A nanobody against ribosomal protein bS6

A lone tryptophan lies among the strands of bS6, a protein of the small ribosomal subunit, here from candidate phyla bacteria. The site around it mixes aliphatic side chains with acidic and basic ones.

The target sequence was: MSYELMLILKPLLPEDLKSKVLKKIENHLKNSKGKIDSQDVWGKRHLAYPIKKHDEGYYVVYQISIPSESATGFQHELKLMGDVLRYVLIRDENNKGINVGEHKQEKSRRL

The starting nanobody was: EVKLVESGGGLVQPGGSLRLSCAASGSISDFKSIGWYRQTPGKQRDLVADIYSEGMLSYGDSVKGRFTISRDNTKNTVYLQMNSLKPEDTAVYYCYGRAGLYNKYWGQGTQVTVSS

Here is the predicted structure of the unmutated complex.
């Protein structure tokens, strides 16, 4: 089952600590029989309201695959991580047929 | 097919206000992310404001407290209310939407100029 995972980390983590936090999340995912399909670093953004006294967060977005029966346990592990301010896990619904924009951009017949 | 069309840009004095609109050709409730970026010549597009999935809002640092993003799902429209405008807010403002990993959409951009 494919999901989008958005992580909001504490904004001023040193690079070493940030790497360790992300590695730990990836290990939790692996232990849940999951894998990372892609990563998109959004970087620092201002929060609409503070979370744990932080006005900003460091955003990382993953596309992941994980068995649906493992998703709750994985989320539990994320909730225990103090450097994770918030996360959002959304089922990726490839079947919605939302490939329309790319079709228009790809006028492919040339020969 | 999803198209995003911006409107509401223009010339405004410092301290003034503008409201940008972004009309979508499809339902905006299907977007995981929809919002606004801006770009000045020679620079990268910078986040202005974003609505994520469950109505989670985020803003760029320079606009927090002055700009407000909102949406009207019945009109498939996202709005950017810009108050207390400054010359440094002068840019092309782009509507951006993402329905999934491979379904990313940009509008054509609308110019906002803040000048005396």
């Amino acid at each position: 089952m494919s999901y989008e995972l958005m992580l909001i980390l504490k904004p001023l983590l040193p690079e070493d600590l940030k790497s360790k936090v992300l590695k730990k999340i990836e290990n939790h995912l692996k232990n849940s029989k999951g894998k990372i399909d892609s990563q998109d670093v959004w970087g620092k953004r201002h929060l609409a309201y503070p979370i744990k006294k932080h006005d900003e967060g460091y955003y990382v977005v993953y596309q992941i695959s994980i068995p649906s029966e493992s998703a709750t346990g994985f989320q539990h592990e994320l909730k225990l991580m103090g450097d994770v301010l918030r996360y959002v896990l959304i089922r990726d619904e490839n079947n919605k047929g939302i490939n329309v924009g790319e079709h228009k951009q790809e006028k492919s017949r040339r020969l | 097919e999803v198209k995003l069309v911006e409107s509401g840009g223009g010339l405004v004095q410092p301290g003034g206000s503008l409201r940008l609109s972004c009309a979508a050709s499809g339902s905006i409730s299907d977007f995981k992310s929809i919002g606004w970026y801006r770009q000045t010549p020679g620079k990268q597009r910078d986040l202005v404001a974003d609505i994520y999935s469950e109505g989670m809002l985020s803003y760029g640092d320079s606009v927090k407290g002055r700009f407000t993003i909102s949406r009207d799902n019945t009109k498939n429209t996202v709005y950017l209310q810009m108050n207390s405008l400054k010359p440094e807010d002068t840019a092309v403002y782009y509507c951006y939407g993402r329905a999934g990993l491979y379904n990313k959409y940009w509008g054509q951009g609308t110019q906002v100029t803040v000048s005396s």

All structures were computed, and every change in binding reflects a model's assessment of the interface rather than a measurement. Each variant was made from the best design so far, called the parent. Residues are numbered sequentially along each chain, not by an antibody scheme.

Variant 1. L57->I, in CDR2, merited a look because it improved predicted binding. Both residues made a backbone hydrogen bond with target A48, but isoleucine also rested against that alanine. Its branched side chain may have suited the strand-like pairing. The edit was kept.

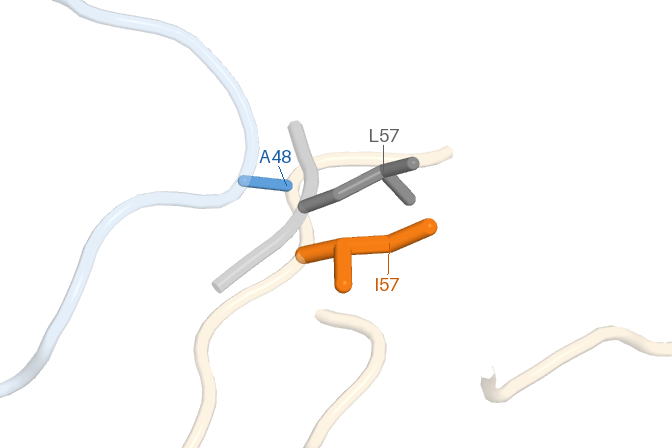
L57->I beside target A48, with the old side chain gray, the new one orange and the target blue. Throughout, dashed lines are the polar contacts of just the one model drawn; the discussion ignores those that don't recur across predictions.

Variant 2. G100->F, in CDR3, was predicted to weaken binding greatly. The glycine had no steady target contact, and with phenylalanine the nanobody could not be placed reliably. The loop may have needed glycine's small size or flexibility. The parent stood.

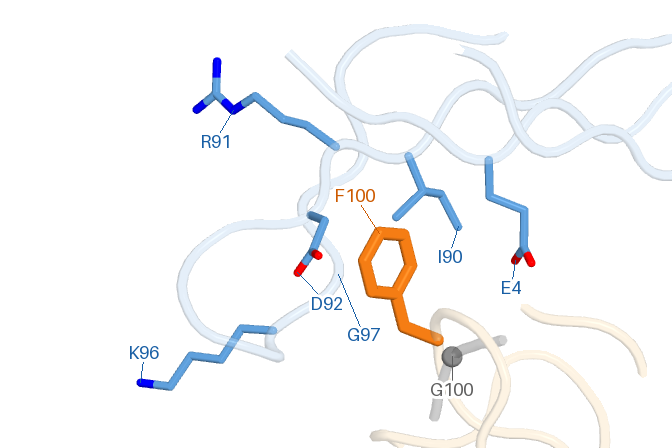
G100->F with target E4, I90, D92 and K96.

Variant 3. When S58->G was introduced into CDR2, modelled binding declined sharply. The serine had lain against target R45 and hydrogen-bonded to it, whereas the variant had no dependable pose. Loss of the hydroxyl, a looser backbone or both were plausible causes. Serine stayed.

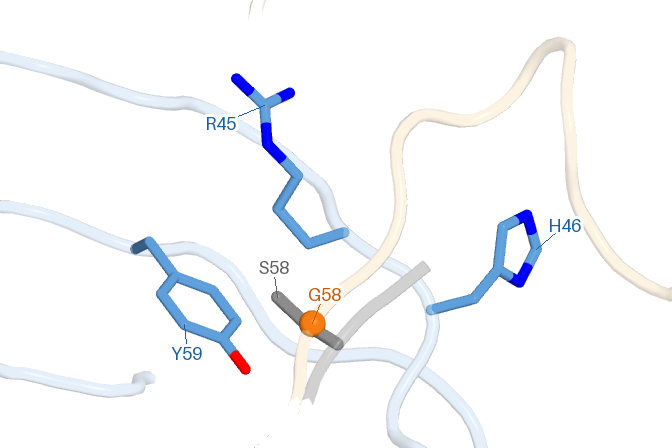
S58->G with target R45, H46 and Y59.

Variant 4. With M56->I in CDR2, the target was predicted to be engaged better than by the parent. Methionine had touched target M6, R86 and V88; in a shifted pose, isoleucine retained M6 and R86. A shorter, stiffer hydrophobic group may have let the loop settle more comfortably. This variant became the parent.

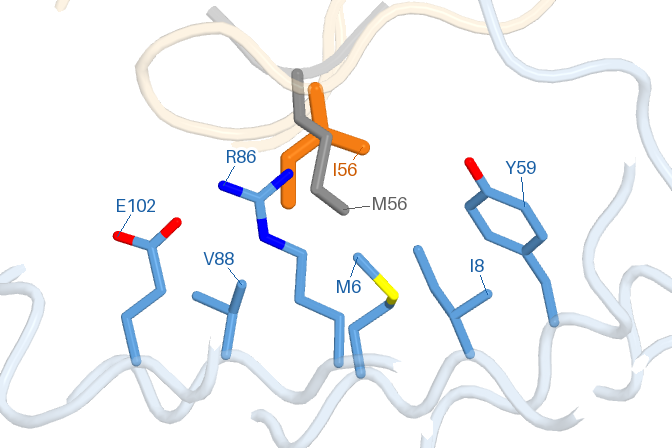
M56->I with target M6, R86 and V88.

Variant 5. The S58->G edit, repeated in the new parent, hurt predicted binding. The pose shifted, and glycine only grazed target H46 and Y59, forfeiting serine's hold on target R45. This again suggested that the arginine needed a polar partner, and the edit was dropped.

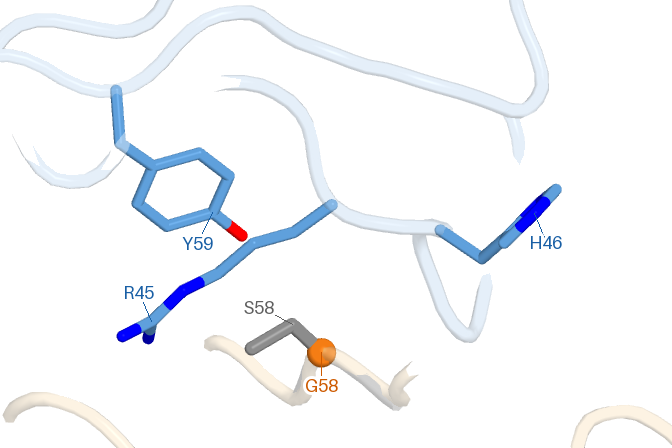
S58->G near target R45, H46 and Y59.

Variant 6. N103->A, in CDR3, was of interest because it left predicted binding about the same. A hydrogen bond to target N95 disappeared while another formed between binder S53 and target N99, perhaps in compensation. The parent was retained.

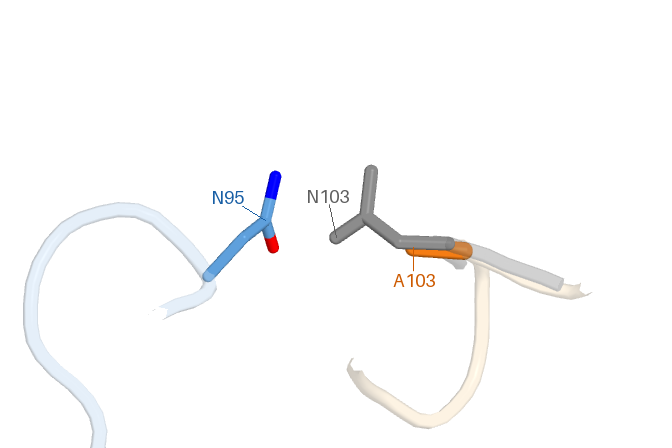
N103->A beside target N95.

Variant 7. In the computational screen, Y52->R in CDR2 was predicted to weaken binding severely. Tyrosine had hydrogen-bonded to target E4 while nestling among target M6, W42, V88 and I90. Arginine gave no reliable pose. Although its charge complemented E4, it probably made a poor substitute for a ring on this nonpolar patch, and it was rejected.

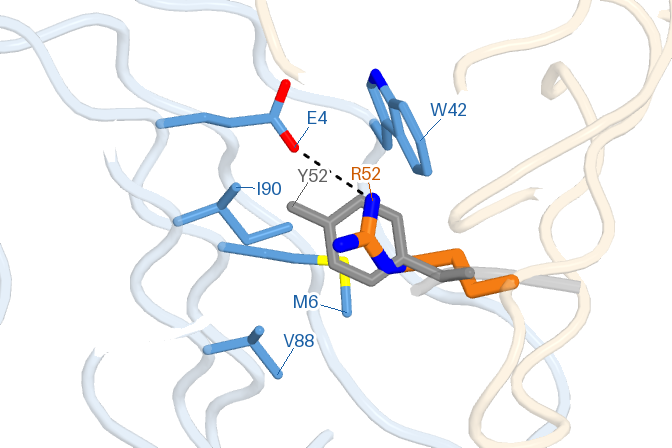
Y52->R with target E4, M6, W42, V88 and I90.

Variant 8. When E54->G entered CDR2, computed binding improved. Glutamate had lacked a steady partner, and glycine merely brushed target N99 and E102. The pose shifted, however: binder D30 gained a backbone hydrogen bond with target G97, and binder K32 met G97 and formed a salt bridge with target E4. Removing a charge near target E102, or freeing the turn, may have allowed this. The edit was carried forward.

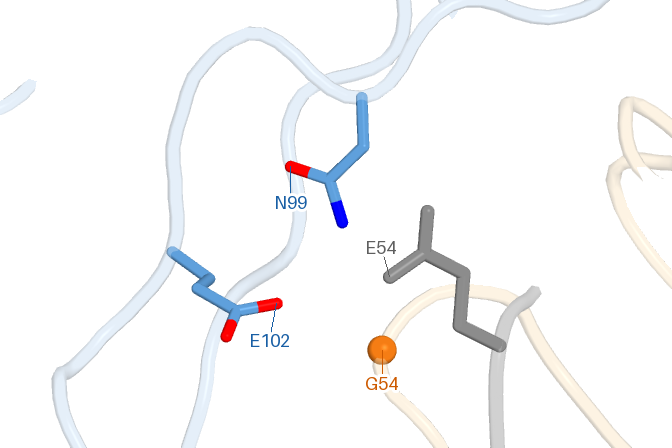
E54->G with target N99 and E102.

Variant 9. With K32->L in CDR1 and G100->F in CDR3, predicted engagement was far worse than the parent's. Lysine had formed salt bridges with target E4 and D92 and touched target I90 and G97, while glycine had skimmed the target stretch from D92 to G97. No trustworthy pose emerged, and this variant alone could not apportion the loss. Neither edit was kept.

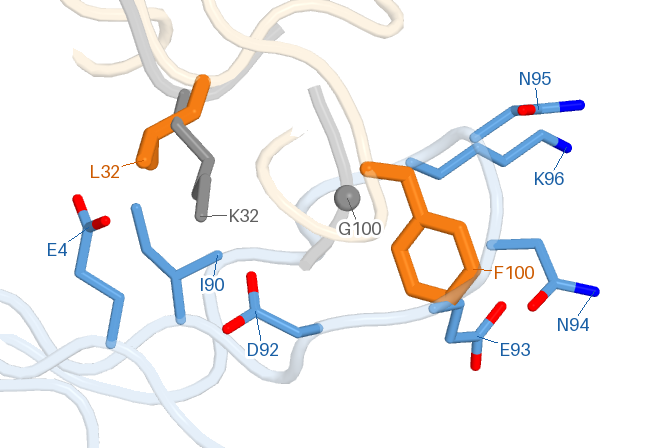
K32->L and G100->F laid onto the parent's pose, with target E4, I90, D92 and N95.

Variant 10. The G100->F edit alone hurt modelled binding and was discarded. Phenylalanine leaned on target N95, and hydrogen bonds linked binder D61 to target H46 and the backbone of binder L101 to target D92. In exchange, binder D30 and K32 lost target G97, and binder S53 lost target N99. The decline was milder than in variant 9, suggesting that K32->L had added harm there.

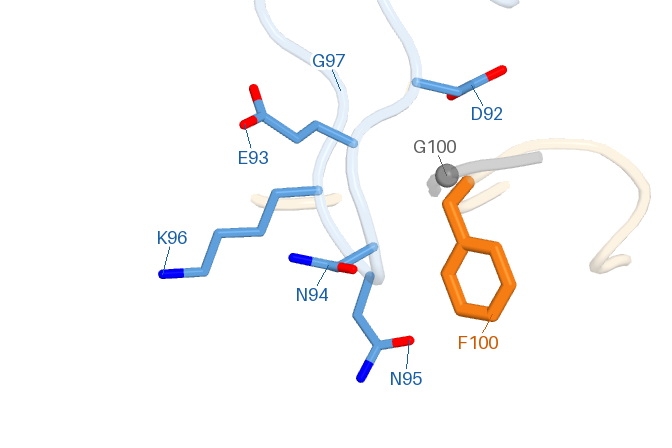
G100->F along target D92 through G97.

Variant 11. Y52->L deserved attention because it greatly impaired predicted binding. Leucine was nonpolar, but offered neither a flat ring for the patch around target W42 nor a hydroxyl for target E4, and the pose became uncertain. Hydrophobicity alone seemed insufficient, and tyrosine remained.

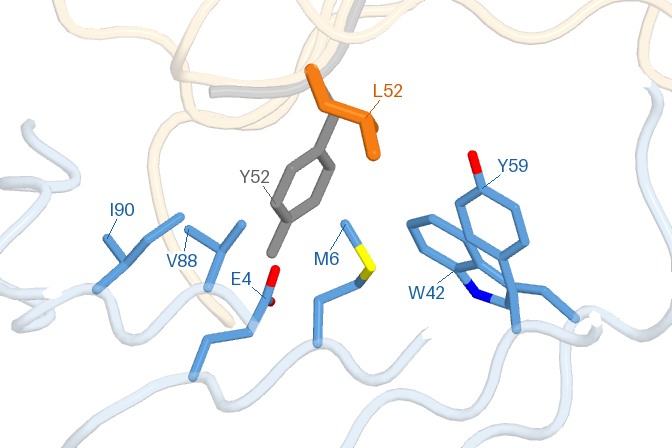
Y52->L laid onto the parent's pose, with target E4, M6, W42, V88 and I90.

Variant 12. A99->H, in CDR3, was predicted to leave binding essentially unchanged. Alanine had scarcely reached target N95 and K96, whereas histidine lay against N95 and hydrogen-bonded to its backbone. Meanwhile binder K32 lost its salt bridge to target D92 and its contact with target G97, and binder S53 lost its bond to target N99. Gains and losses apparently cancelled, and the parent stood.

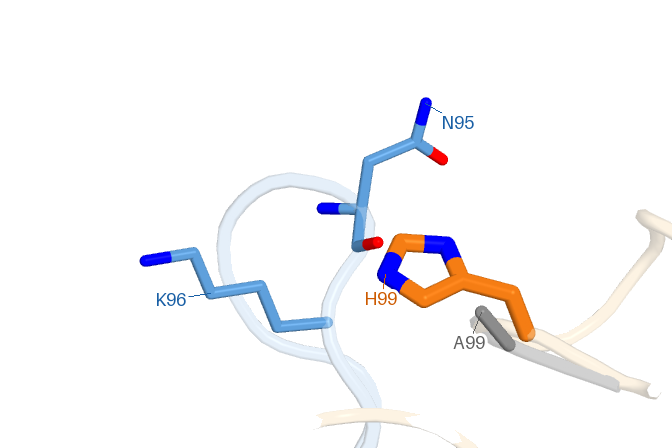
A99->H with target N95 and K96.

Variant 13. When K32->L and G100->D were introduced together, expected binding fell steeply. Leucine could not reproduce the salt bridges to target E4 and D92, and aspartate brought negative charge toward target D92 and E93. Either could have contributed, but the variant had no reliable pose to inspect. Both edits were dropped.

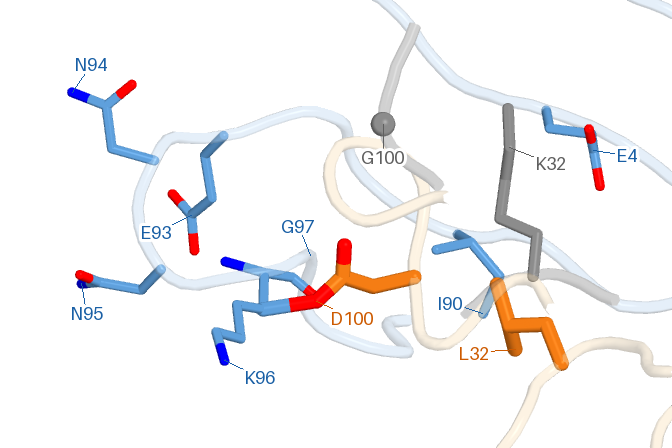
K32->L and G100->D with target E4, I90, E93 and G97.

Variant 14. With D50->V in CDR2, modelled engagement was much poorer than the parent's. Aspartate had formed a salt bridge with target R45; with valine, the complex could not be modelled with confidence. Leaving the arginine without that countercharge was a plausible cause. Aspartate was retained.

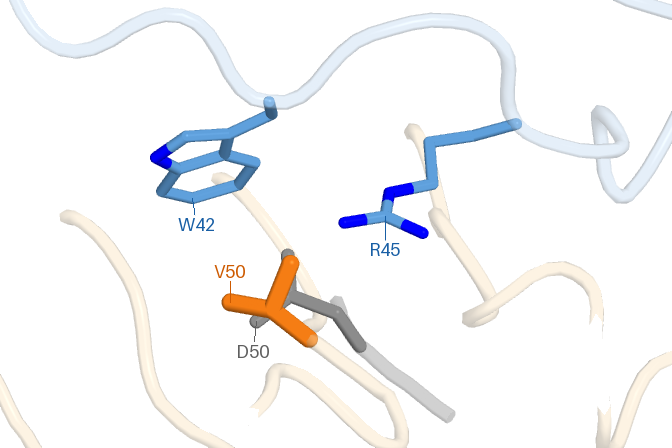
D50->V with target W42 and R45.

Variant 15. The paired CDR3 edits Y102->G and K104->Y helped predicted binding. Position 102 had no steady contact before or after, and the new Y104 only brushed target W42. Binder L101, however, now reached target D40, V61 and Y62, while binder D30 and K32 lost target G97 and K32 lost its salt bridge to target E4. The gain probably came through better seating of L101, though neither edit could be credited alone. Both were kept.

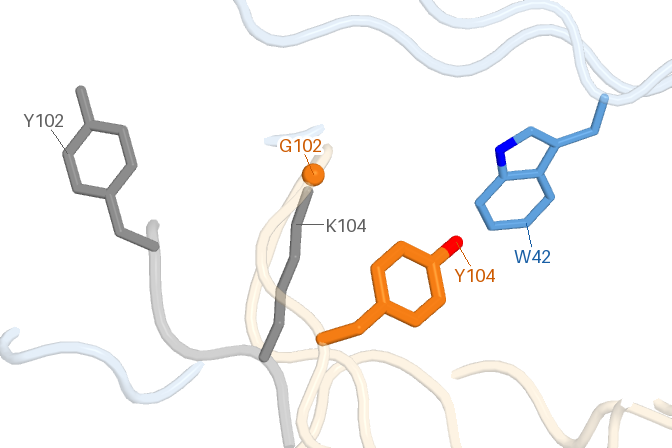
Y102->G and K104->Y with target W42.

Variant 16. Y52->F merited a look because it strongly impaired computed binding. The ring still met target M6, V88 and I90, but lost target W42 and the hydrogen bond to target E4. The pose shifted, and binder L101 left target V61 and Y62. The hydroxyl therefore appeared to help orient the wider interface. The edit was rejected.

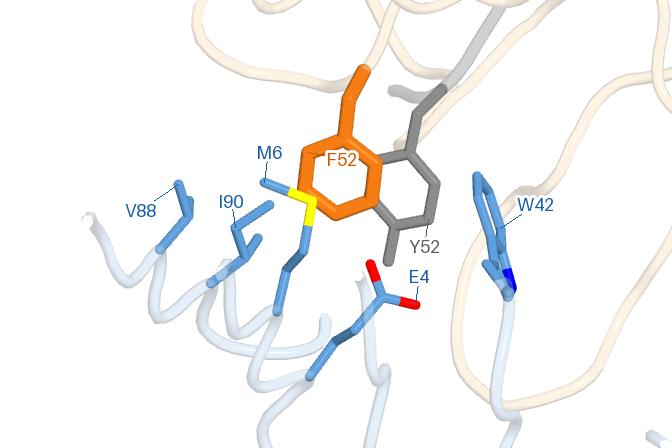
Y52->F with target E4, M6, W42, V88 and I90.

Variant 17. D30->Q, in CDR1, was predicted to leave binding about where it was. Aspartate had rested against target K96, whereas glutamine only grazed target N95, suggesting that the original contact contributed little. The parent was unchanged.

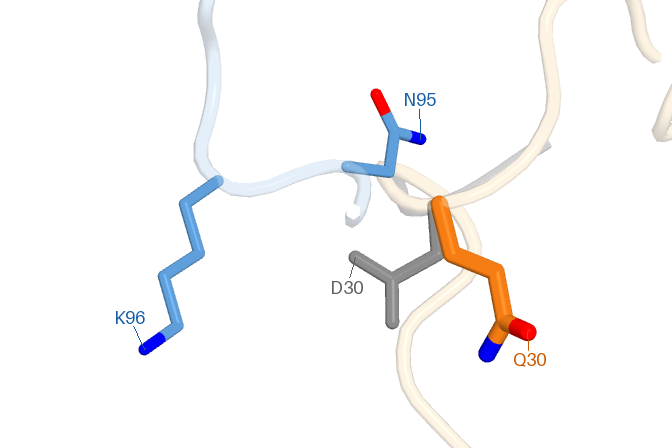
D30->Q with target N95 and K96.

The best design was variant 15, whose predicted binding far exceeded that of the start and whose interface was modelled with confidence. It carried E54->G, M56->I, L57->I, Y102->G and K104->Y.

Its sequence was: EVKLVESGGGLVQPGGSLRLSCAASGSISDFKSIGWYRQTPGKQRDLVADIYSGGIISYGDSVKGRFTISRDNTKNTVYLQMNSLKPEDTAVYYCYGRAGLGNYYWGQGTQVTVSS

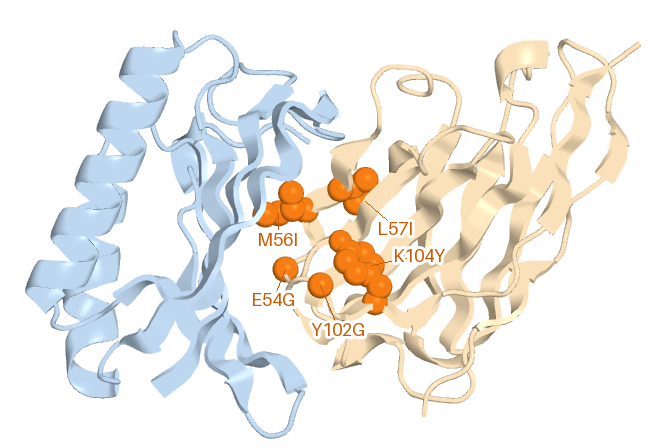
The final complex, with the target pale blue, the binder pale orange and the side chains that differ from the start as orange spheres.

The predictions favored a binder built around Y52, with a ring for the nonpolar patch beside target W42 and a hydroxyl for target E4. Target R45 was best served by the small polar S58 and the acidic D50, although the latter's salt bridge was not evident in the final model. The binder's positive K32 and R98 paired with target D92 and E4, respectively, and the backbones of binder I57 and Y59 bonded to target A48 and H46.

Around this core, the predictions preferred isoleucine at binder positions 56 and 57, glycine at 54 and 100, and a CDR3 that laid L101 against the target's strands. They were largely indifferent to the edits tried at 30, 99 and 103. They disfavored every tested replacement of Y52, removal of the polar partners of target R45, a bulky ring at 100 and, on the evidence of paired edits only, loss of the lysine at 32.